The starting design was a nanobody (VHH) of 122 residues, modelled against the UPF0213 protein F3I50_16835 from Gammaproteobacteria.

Target sequence: MSQQWQLYIVRTAKGSLYTGITTDVMRRFDQHQTGRGARALRGKGPLALVFHCDAGDRASASRLEYQVKQLTRQQKLQLVAGQPVSLESWLGITAGD

Starting nanobody: QVQLVESGGGLVQAGGSLRLSCAASGFTSNNVVFAWFRRAPGKEREFVAAILRMFGDTFYTDSVKGRFTISRDHAKNTVSLQMNSLRPEDTAVYYCAAVDPVLRRYPGYDYWGQGTRVTVSA

In silico complex, binder last:
């Protein structure tokens, strides 16, 4: 019955912030850390998982992923530093700002 | 077993400086986000600054950029907030907070200190 998607953010060693969605954030992060994940993260270690949250169903998670990917690096750092309980609320406040 | 203990608060004149310290103990992972929050009289707690323990990335709310500096000392397991050019509106109780995003299922800061009071007089 697990159809809960999560959104997450990974920081590379050089400071890039990678956004993704998955149904199992710990397994996906391990894949990234061991070079079996996204090509963009290959060889970019050490990696840090700096944020994750529930993102609802696949459609909701995809919309959130798109919105987070549109953020500047500074805005993504604001998100990470804030560690918001509700990503949707945070994005609505940020968009209305 | 995790503990955060703030110190360094006090009374200071506008334009002055204070350095807050947060002794952080009980963390076994380097993947921790440390932050300072503050609560002004009659207001909700607000974010001030954060630092990623592992890499040292920092972030500040707009009203403190250029005046406050968050830093860490790995040897002493402390996080500090150097506050310069203080203004009366910086008056608040300042809280140290921490979270390990890898160990948490839900976002938010899990660990909080008791707070240290900062009063900035005109």
């Amino acid at each position: 019955m697990s159809q809960q998607w999560q959104l997450y953010i990974v920081r590379t060693a050089k400071g890039s912030l990678y956004t993704g969605i998955t149904t199992d954030v710990m397994r996906r992060f391990d894949q990234h850390q061991t070079g079996r994940g996204a090509r963009a993260l290959r060889g970019k270690g050490p990696l840090a998982l700096v944020f994750h949250c529930d993102a609802g169903d696949r459609a909701s998670a995809s919309r959130l992923e798109y919105q987070v990917k549109q953020l500047t690096r500074q805005q993504k750092l604001q998100l990470v530093a804030g560690q918001p309980v509700s990503l949707e609320s945070w994005l609505g406040i940020t968009a209305g700002d | 077993q995790v503990q955060l203990v703030e110190s360094g608060g006090g009374l200071v004149q506008a334009g002055g400086s204070l350095r807050l310290s947060c002794a952080a103990s009980g963390f076994t992972s380097n993947n921790v986000v440390f932050a300072w929050f503050r609560r002004a009289p009659g207001k909700e707690r607000e974010f001030v600054a954060a630092i990623l323990r592992m890499f040292g990335d920092t972030f500040y709310t707009d009203s403190v950029k250029g005046r406050f500096t968050i830093s860490r000392d790995h040897a002493k397991n402390t996080v500090s907030l150097q506050m310069n050019s203080l203004r009366p509106e910086d008056t608040a109780v300042y809280y140290c907070a921490a979270v390990d995003p890898v160990l948490r299922r839900y976002p938010g800061y899990d660990y909080w200190g008791q707070g240290t009071r900062v009063t900035v007089s005109a």

Numbering is sequential along each chain, not by an antibody scheme. Structures and outcomes alike were computed: a predicted interface, not an experiment, settled each comparison.

The binder's CDR3 loop lay along the target strand at L49–H52 and the loop around Q83. CDR2 covered target R11, P46 and A48 and the helix carrying L77 and A81, while CDR1 hydrogen-bonded to the backbone of target L49. Every swap below was in the binder.

## Trial 1: V102T

In CDR3, V102 rested against target L49. Threonine outperformed it in silico, and this variant became the working design. T102 kept L49 and also reached target M26. Threonine has valine's branched shape, so it probably preserved the fit while adding some polarity.

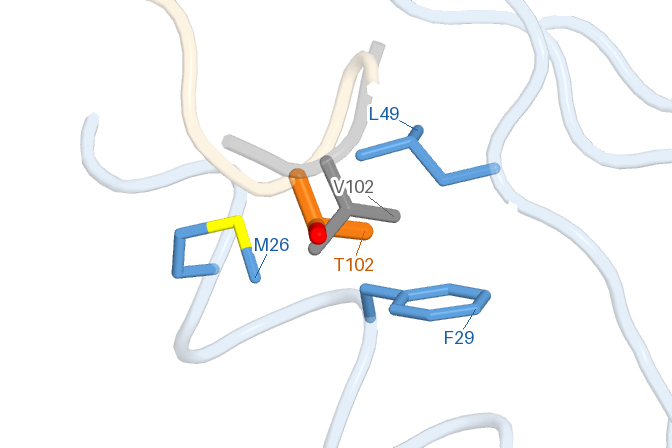
V102T near target M26, F29 and L49, with the old side chain gray, the new one orange and target residues blue. Only one of the repeated predictions is pictured each time, with dashes for its possible hydrogen bonds; the text counts only contacts that most of the models share.

## Trial 2: D57K and F59E

In CDR2, D57 formed a salt bridge with target R11, and F59 lay against target L77 and A81. The pair underperformed badly in silico and was dropped. The variant could not be placed reliably. Lysine may have repelled R11, and glutamate would poorly suit a nonpolar patch, but their effects were not separated.

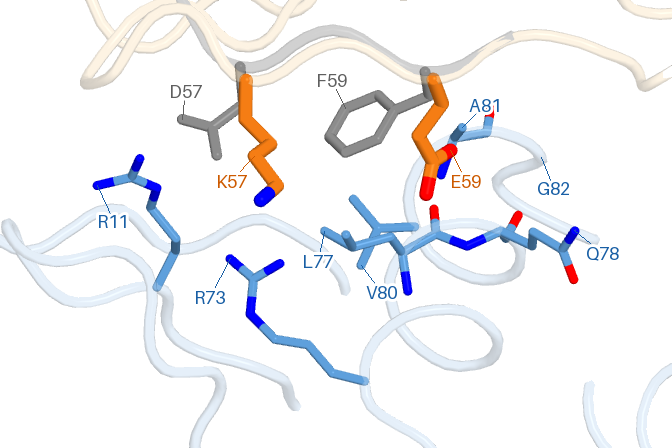
D57K and F59E overlaid on the earlier pose, near target R11, R73, L77 and A81.

## Trial 3: P101L and P107D

Both prolines sat in CDR3. P101 touched target L49 and V50, with a backbone hydrogen bond to H52; P107 met target C53, P84 and V85. Together the swaps outperformed the working design by a wide margin in silico, and both were kept.

L101 retained the hydrogen bond and spread across target L49 through H52, while D107 only grazed V85. Binder N31 gained packing against target F29 and L49, and binder M54 against L47, though T102 lost its L49 contact. Fuller nonpolar coverage of the strand is a plausible explanation, but neither swap was made alone.

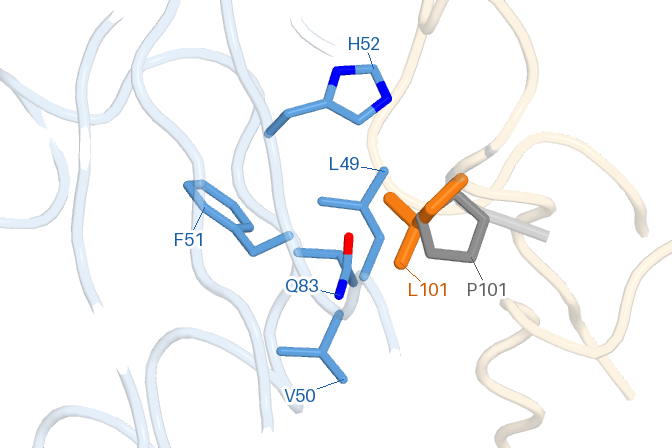
P101L beside target L49, V50, F51 and H52.

## Trial 4: Y109H

Y109, in CDR3, hydrogen-bonded to the backbone of target A81 and leaned on Q83. With histidine, the design underperformed severely in silico, so tyrosine stayed. H109 made no lasting contact, probably because its shorter side chain could not span the same gap.

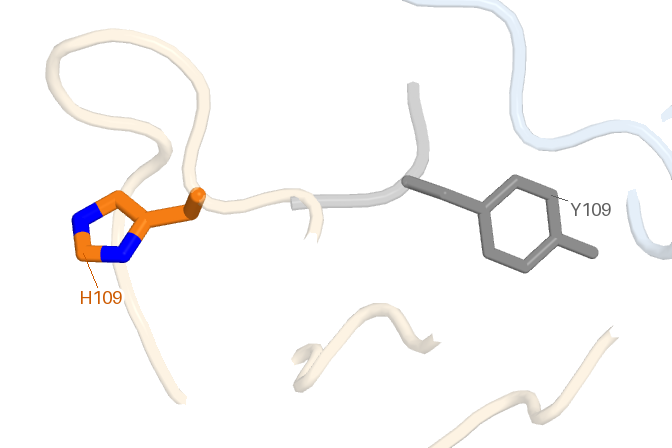
Y109H, with the old binder overlaid on the new pose and no target residue close enough to draw.

## Trial 5: L103R

CDR3's L103 only brushed target H52. Arginine performed about the same in silico and was not adopted. It too merely brushed H52, suggesting a peripheral position with room for a charge.

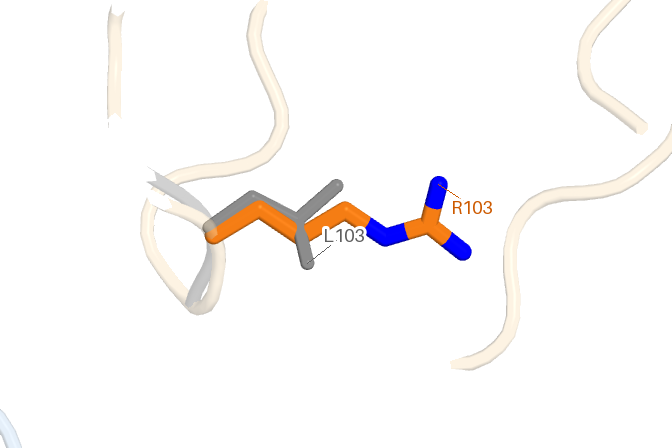
L103R, with no target residue near enough to show.

## Trial 6: V99H

V99, early in CDR3, sat against target Q83. The swap underperformed heavily in silico and was discarded. H99 added a hydrogen bond to Q83, and binder R104 and Y106 found new contacts, but N31 lost its packing against target F29 and L49, and binder M54 lost L47. The larger ring may have shifted the binder, costing more than the new contacts returned.

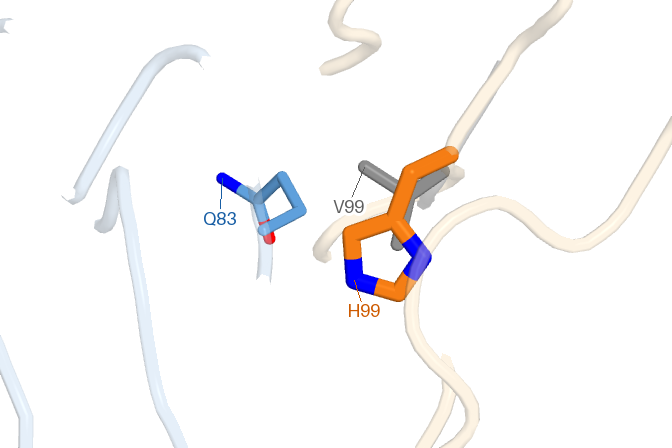
V99H next to target Q83.

## Trial 7: M54L and T102V

M54, in CDR2, covered target P46, L47 and A48, while T102 by now only skimmed target M26. This combination underperformed in silico and was set aside. V102 also skimmed M26, but L54 hardly reached L47 and A48. Branched leucine may follow this surface less well than flexible methionine, although reversing the earlier swap at 102 could also have mattered.

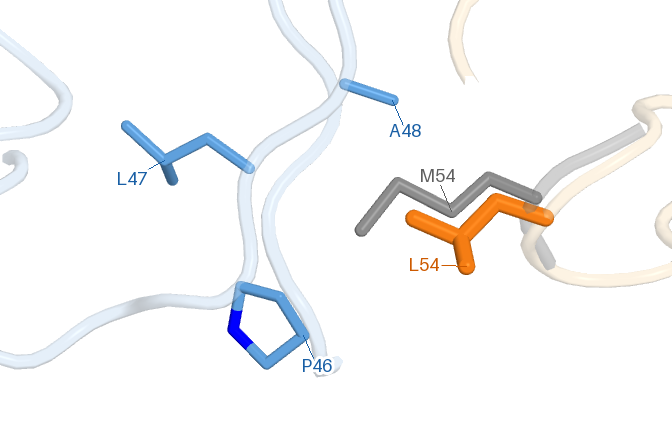
M54L beside target P46, L47 and A48.

## Trial 8: F59Y

The ring of binder F59 lay on the target helix at L77 and A81. Tyrosine roughly matched it in silico, and phenylalanine remained. Y59 held both contacts and added target Q78, while binder R105 lost its packing against H52. The shared aromatic ring probably did the essential work.

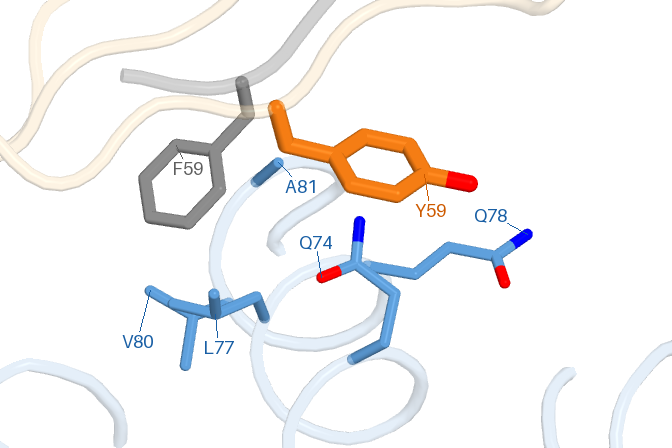
F59Y against target L77, Q78 and A81.

## Trial 9: M54L and D107P

Binder M54 spanned target P46 to A48, and D107 lightly touched target V85. In silico the double swap underperformed, and neither change was kept. P107 regained packing against V85, while L54 again made only glancing contact. Two setbacks sharing M54L cast suspicion on leucine, though each also undid an earlier swap.

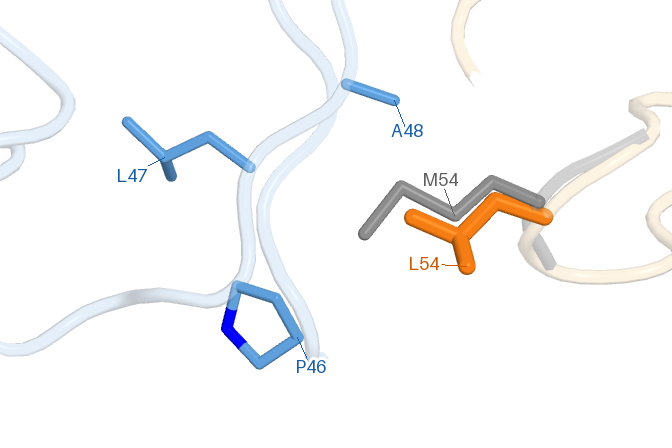
M54L with target P46, L47 and A48.

## Trial 10: F59W

Binder F59, against target L77 and A81, was enlarged to tryptophan. The result was essentially a tie in silico, leaving the working design unchanged. W59 kept those contacts, reached target V80 and hydrogen-bonded to the L77 backbone. The helix seemed to accept a larger ring without rewarding it.

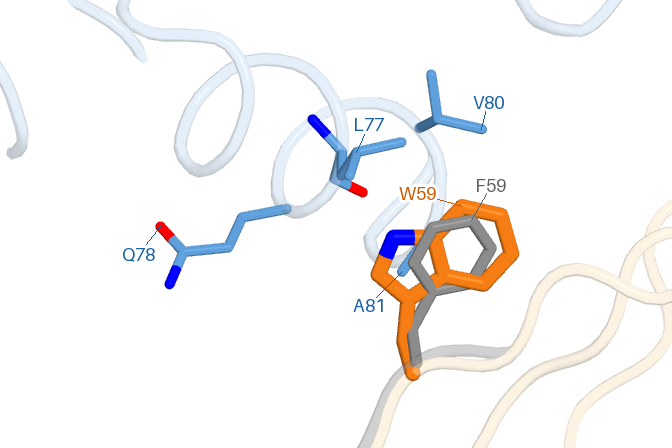
F59W beside target L77, V80 and A81.

## Trial 11: L101V

Binder L101 stretched along target L49 to H52. Valine came out about level in silico, and leucine stayed. V101 lost packing against H52 but kept the backbone bond and L49 to F51. Binder R105 also let go of H52, while R104 bonded to the backbones of target H52 and Q83. A smaller nonpolar residue apparently sufficed, perhaps helped by this exchange of arginines.

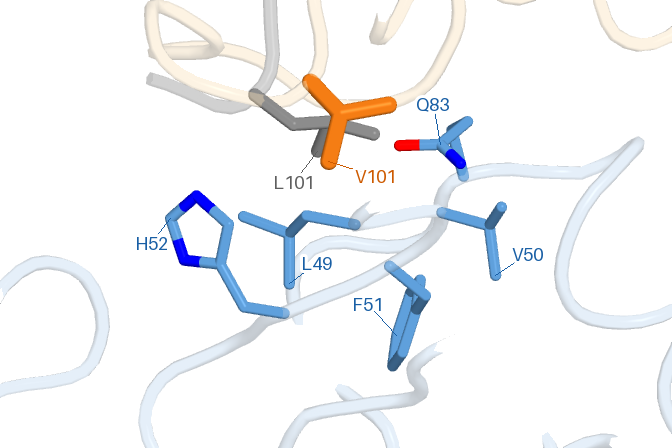
L101V along target L49 to H52, with Q83 nearby.

## Trial 12: V33I and M54G

V33, in CDR1, grazed target V50 and Q83; binder M54 rested on target P46, L47 and A48. The variant underperformed in silico and was not carried forward. I33 still made only faint contacts, G54 made no steady ones, and binder N31 lost packing against target F29 and L49. Removing methionine's side chain is a likely cause, though isoleucine may have contributed.

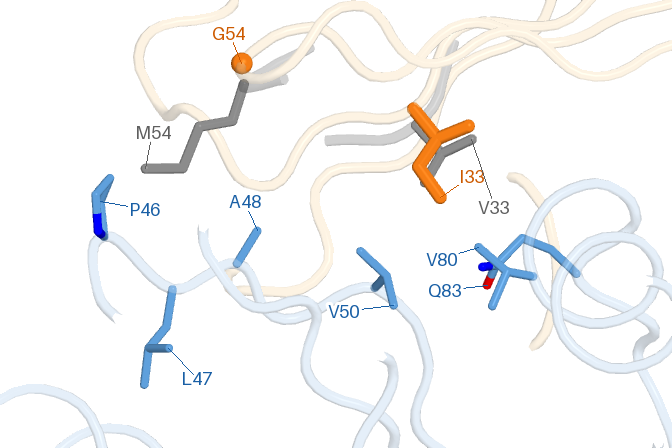
V33I and M54G near target P46, L47, A48, V50 and Q83.

## Trial 13: L101I and R105F

In CDR3, L101 covered target L49 to H52, while R105 lay against H52 and hydrogen-bonded to the backbones of target H52 and Q83. These swaps underperformed sharply in silico and were dropped. I101 made the contacts valine had, but F105 had no stable partner. Phenylalanine's side chain cannot donate hydrogen bonds, which may explain the loss. However, binder R104 gained backbone bonds here too, and isoleucine was never tried alone.

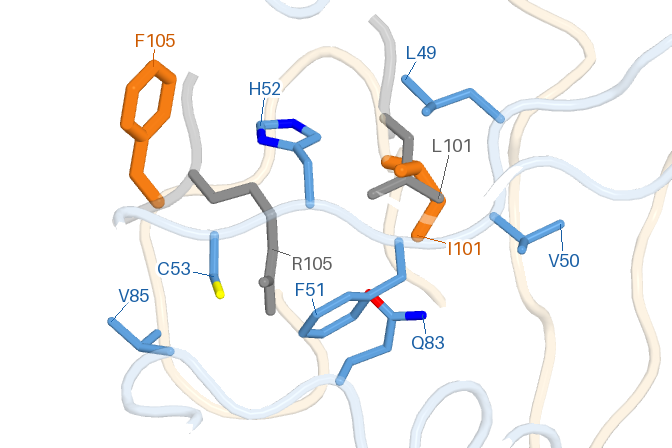
L101I and R105F near target L49 to C53, Q83 and V85.

## Trial 14: V99T

Binder V99 pressed against target Q83. Threonine made little difference in silico and was not retained. T99 kept that contact amid some rearrangement elsewhere. Taken with the histidine result, this suggested that size mattered more here than polarity.

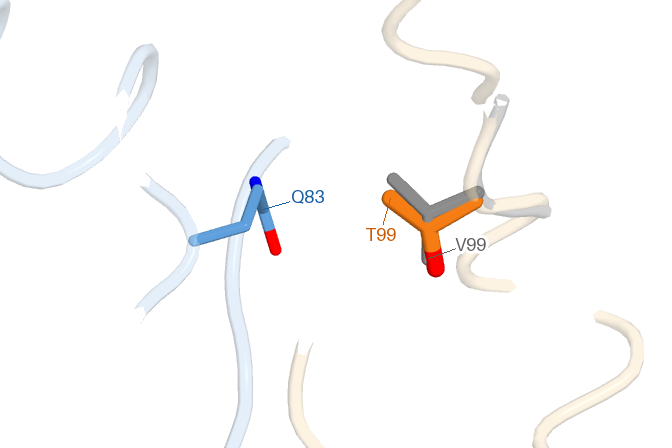
V99T beside target Q83.

## Trial 15: A50W

A50, in CDR2, touched target A81. Tryptophan was on a par with it in silico, so alanine stayed. W50 contacted target L77, V80 and A81 and bonded to the L77 backbone. Other contacts formed too, but binder M54 lost target L47, so gains and losses may have cancelled.

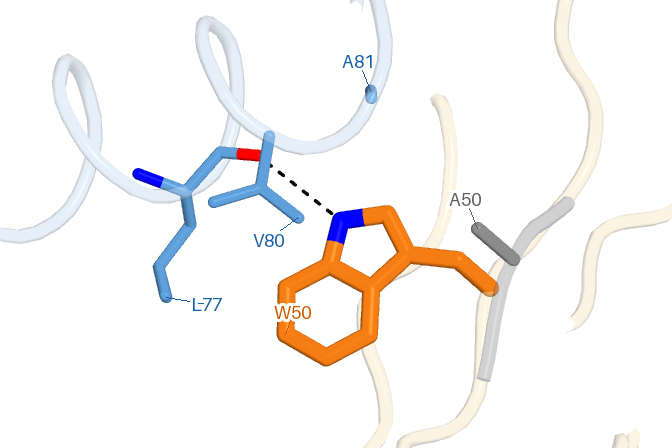
A50W against target L77, V80 and A81.

## Trial 16: L103I

Binder L103 had only marginal contact with target H52. Isoleucine left performance much the same in silico and was not kept. I103 had no persistent contact, again suggesting a position at the interface's edge.

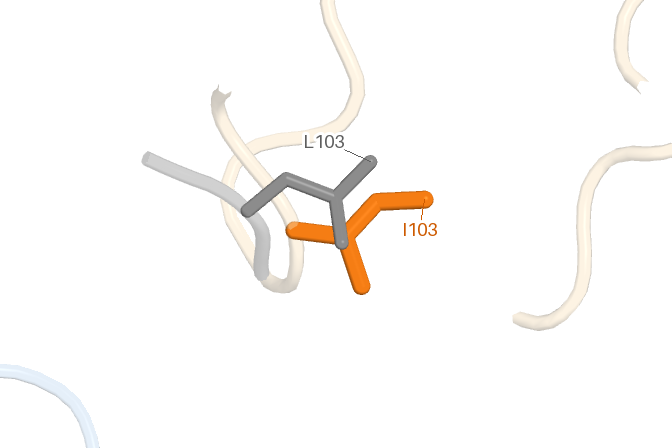
L103I, with no target residue within drawing range.

## The final design

The best design came from trial 3. It carried V102T, P101L and P107D and far outperformed the start in silico, with a confidently predicted interface.

Final sequence: QVQLVESGGGLVQAGGSLRLSCAASGFTSNNVVFAWFRRAPGKEREFVAAILRMFGDTFYTDSVKGRFTISRDHAKNTVSLQMNSLRPEDTAVYYCAAVDLTLRRYDGYDYWGQGTRVTVSA

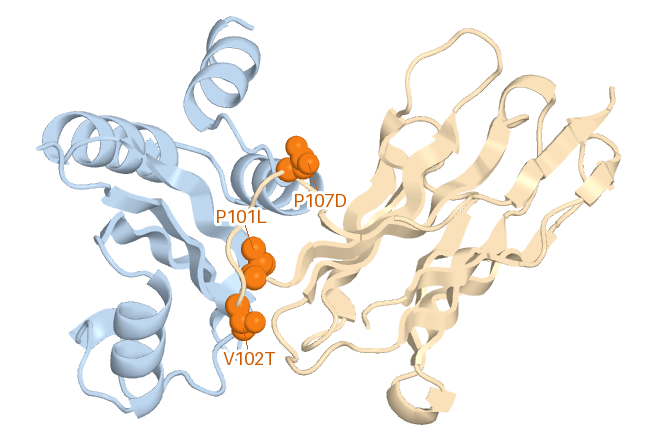
The final complex, with the target pale blue, the binder pale orange and the V102T, P101L and P107D side chains as orange spheres.

The predictions favored a binder that covered the target's L49–H52 strand while holding the region around A81 and Q83. In CDR3, that meant leucine or valine at 101 with a backbone bond to target H52, a compact valine or threonine at 99, and tyrosine at 109 reaching the backbone of target A81. Threonine was preferred to valine at 102 in the starting context, and every aromatic tried at 59 suited the target helix.

Paired swaps gave less certain support for binder methionine at 54 over target P46–A48, aspartate at 57 facing target R11, and arginine at 105 bonding to the target backbone. Binder positions 50 and 103 tolerated the changes tried.

The predictions argued against histidine at binder 99 or 109, and against combining a positive charge at 57 with a negative one at 59. Extra contacts alone did not ensure better predicted binding, especially when existing packing was lost.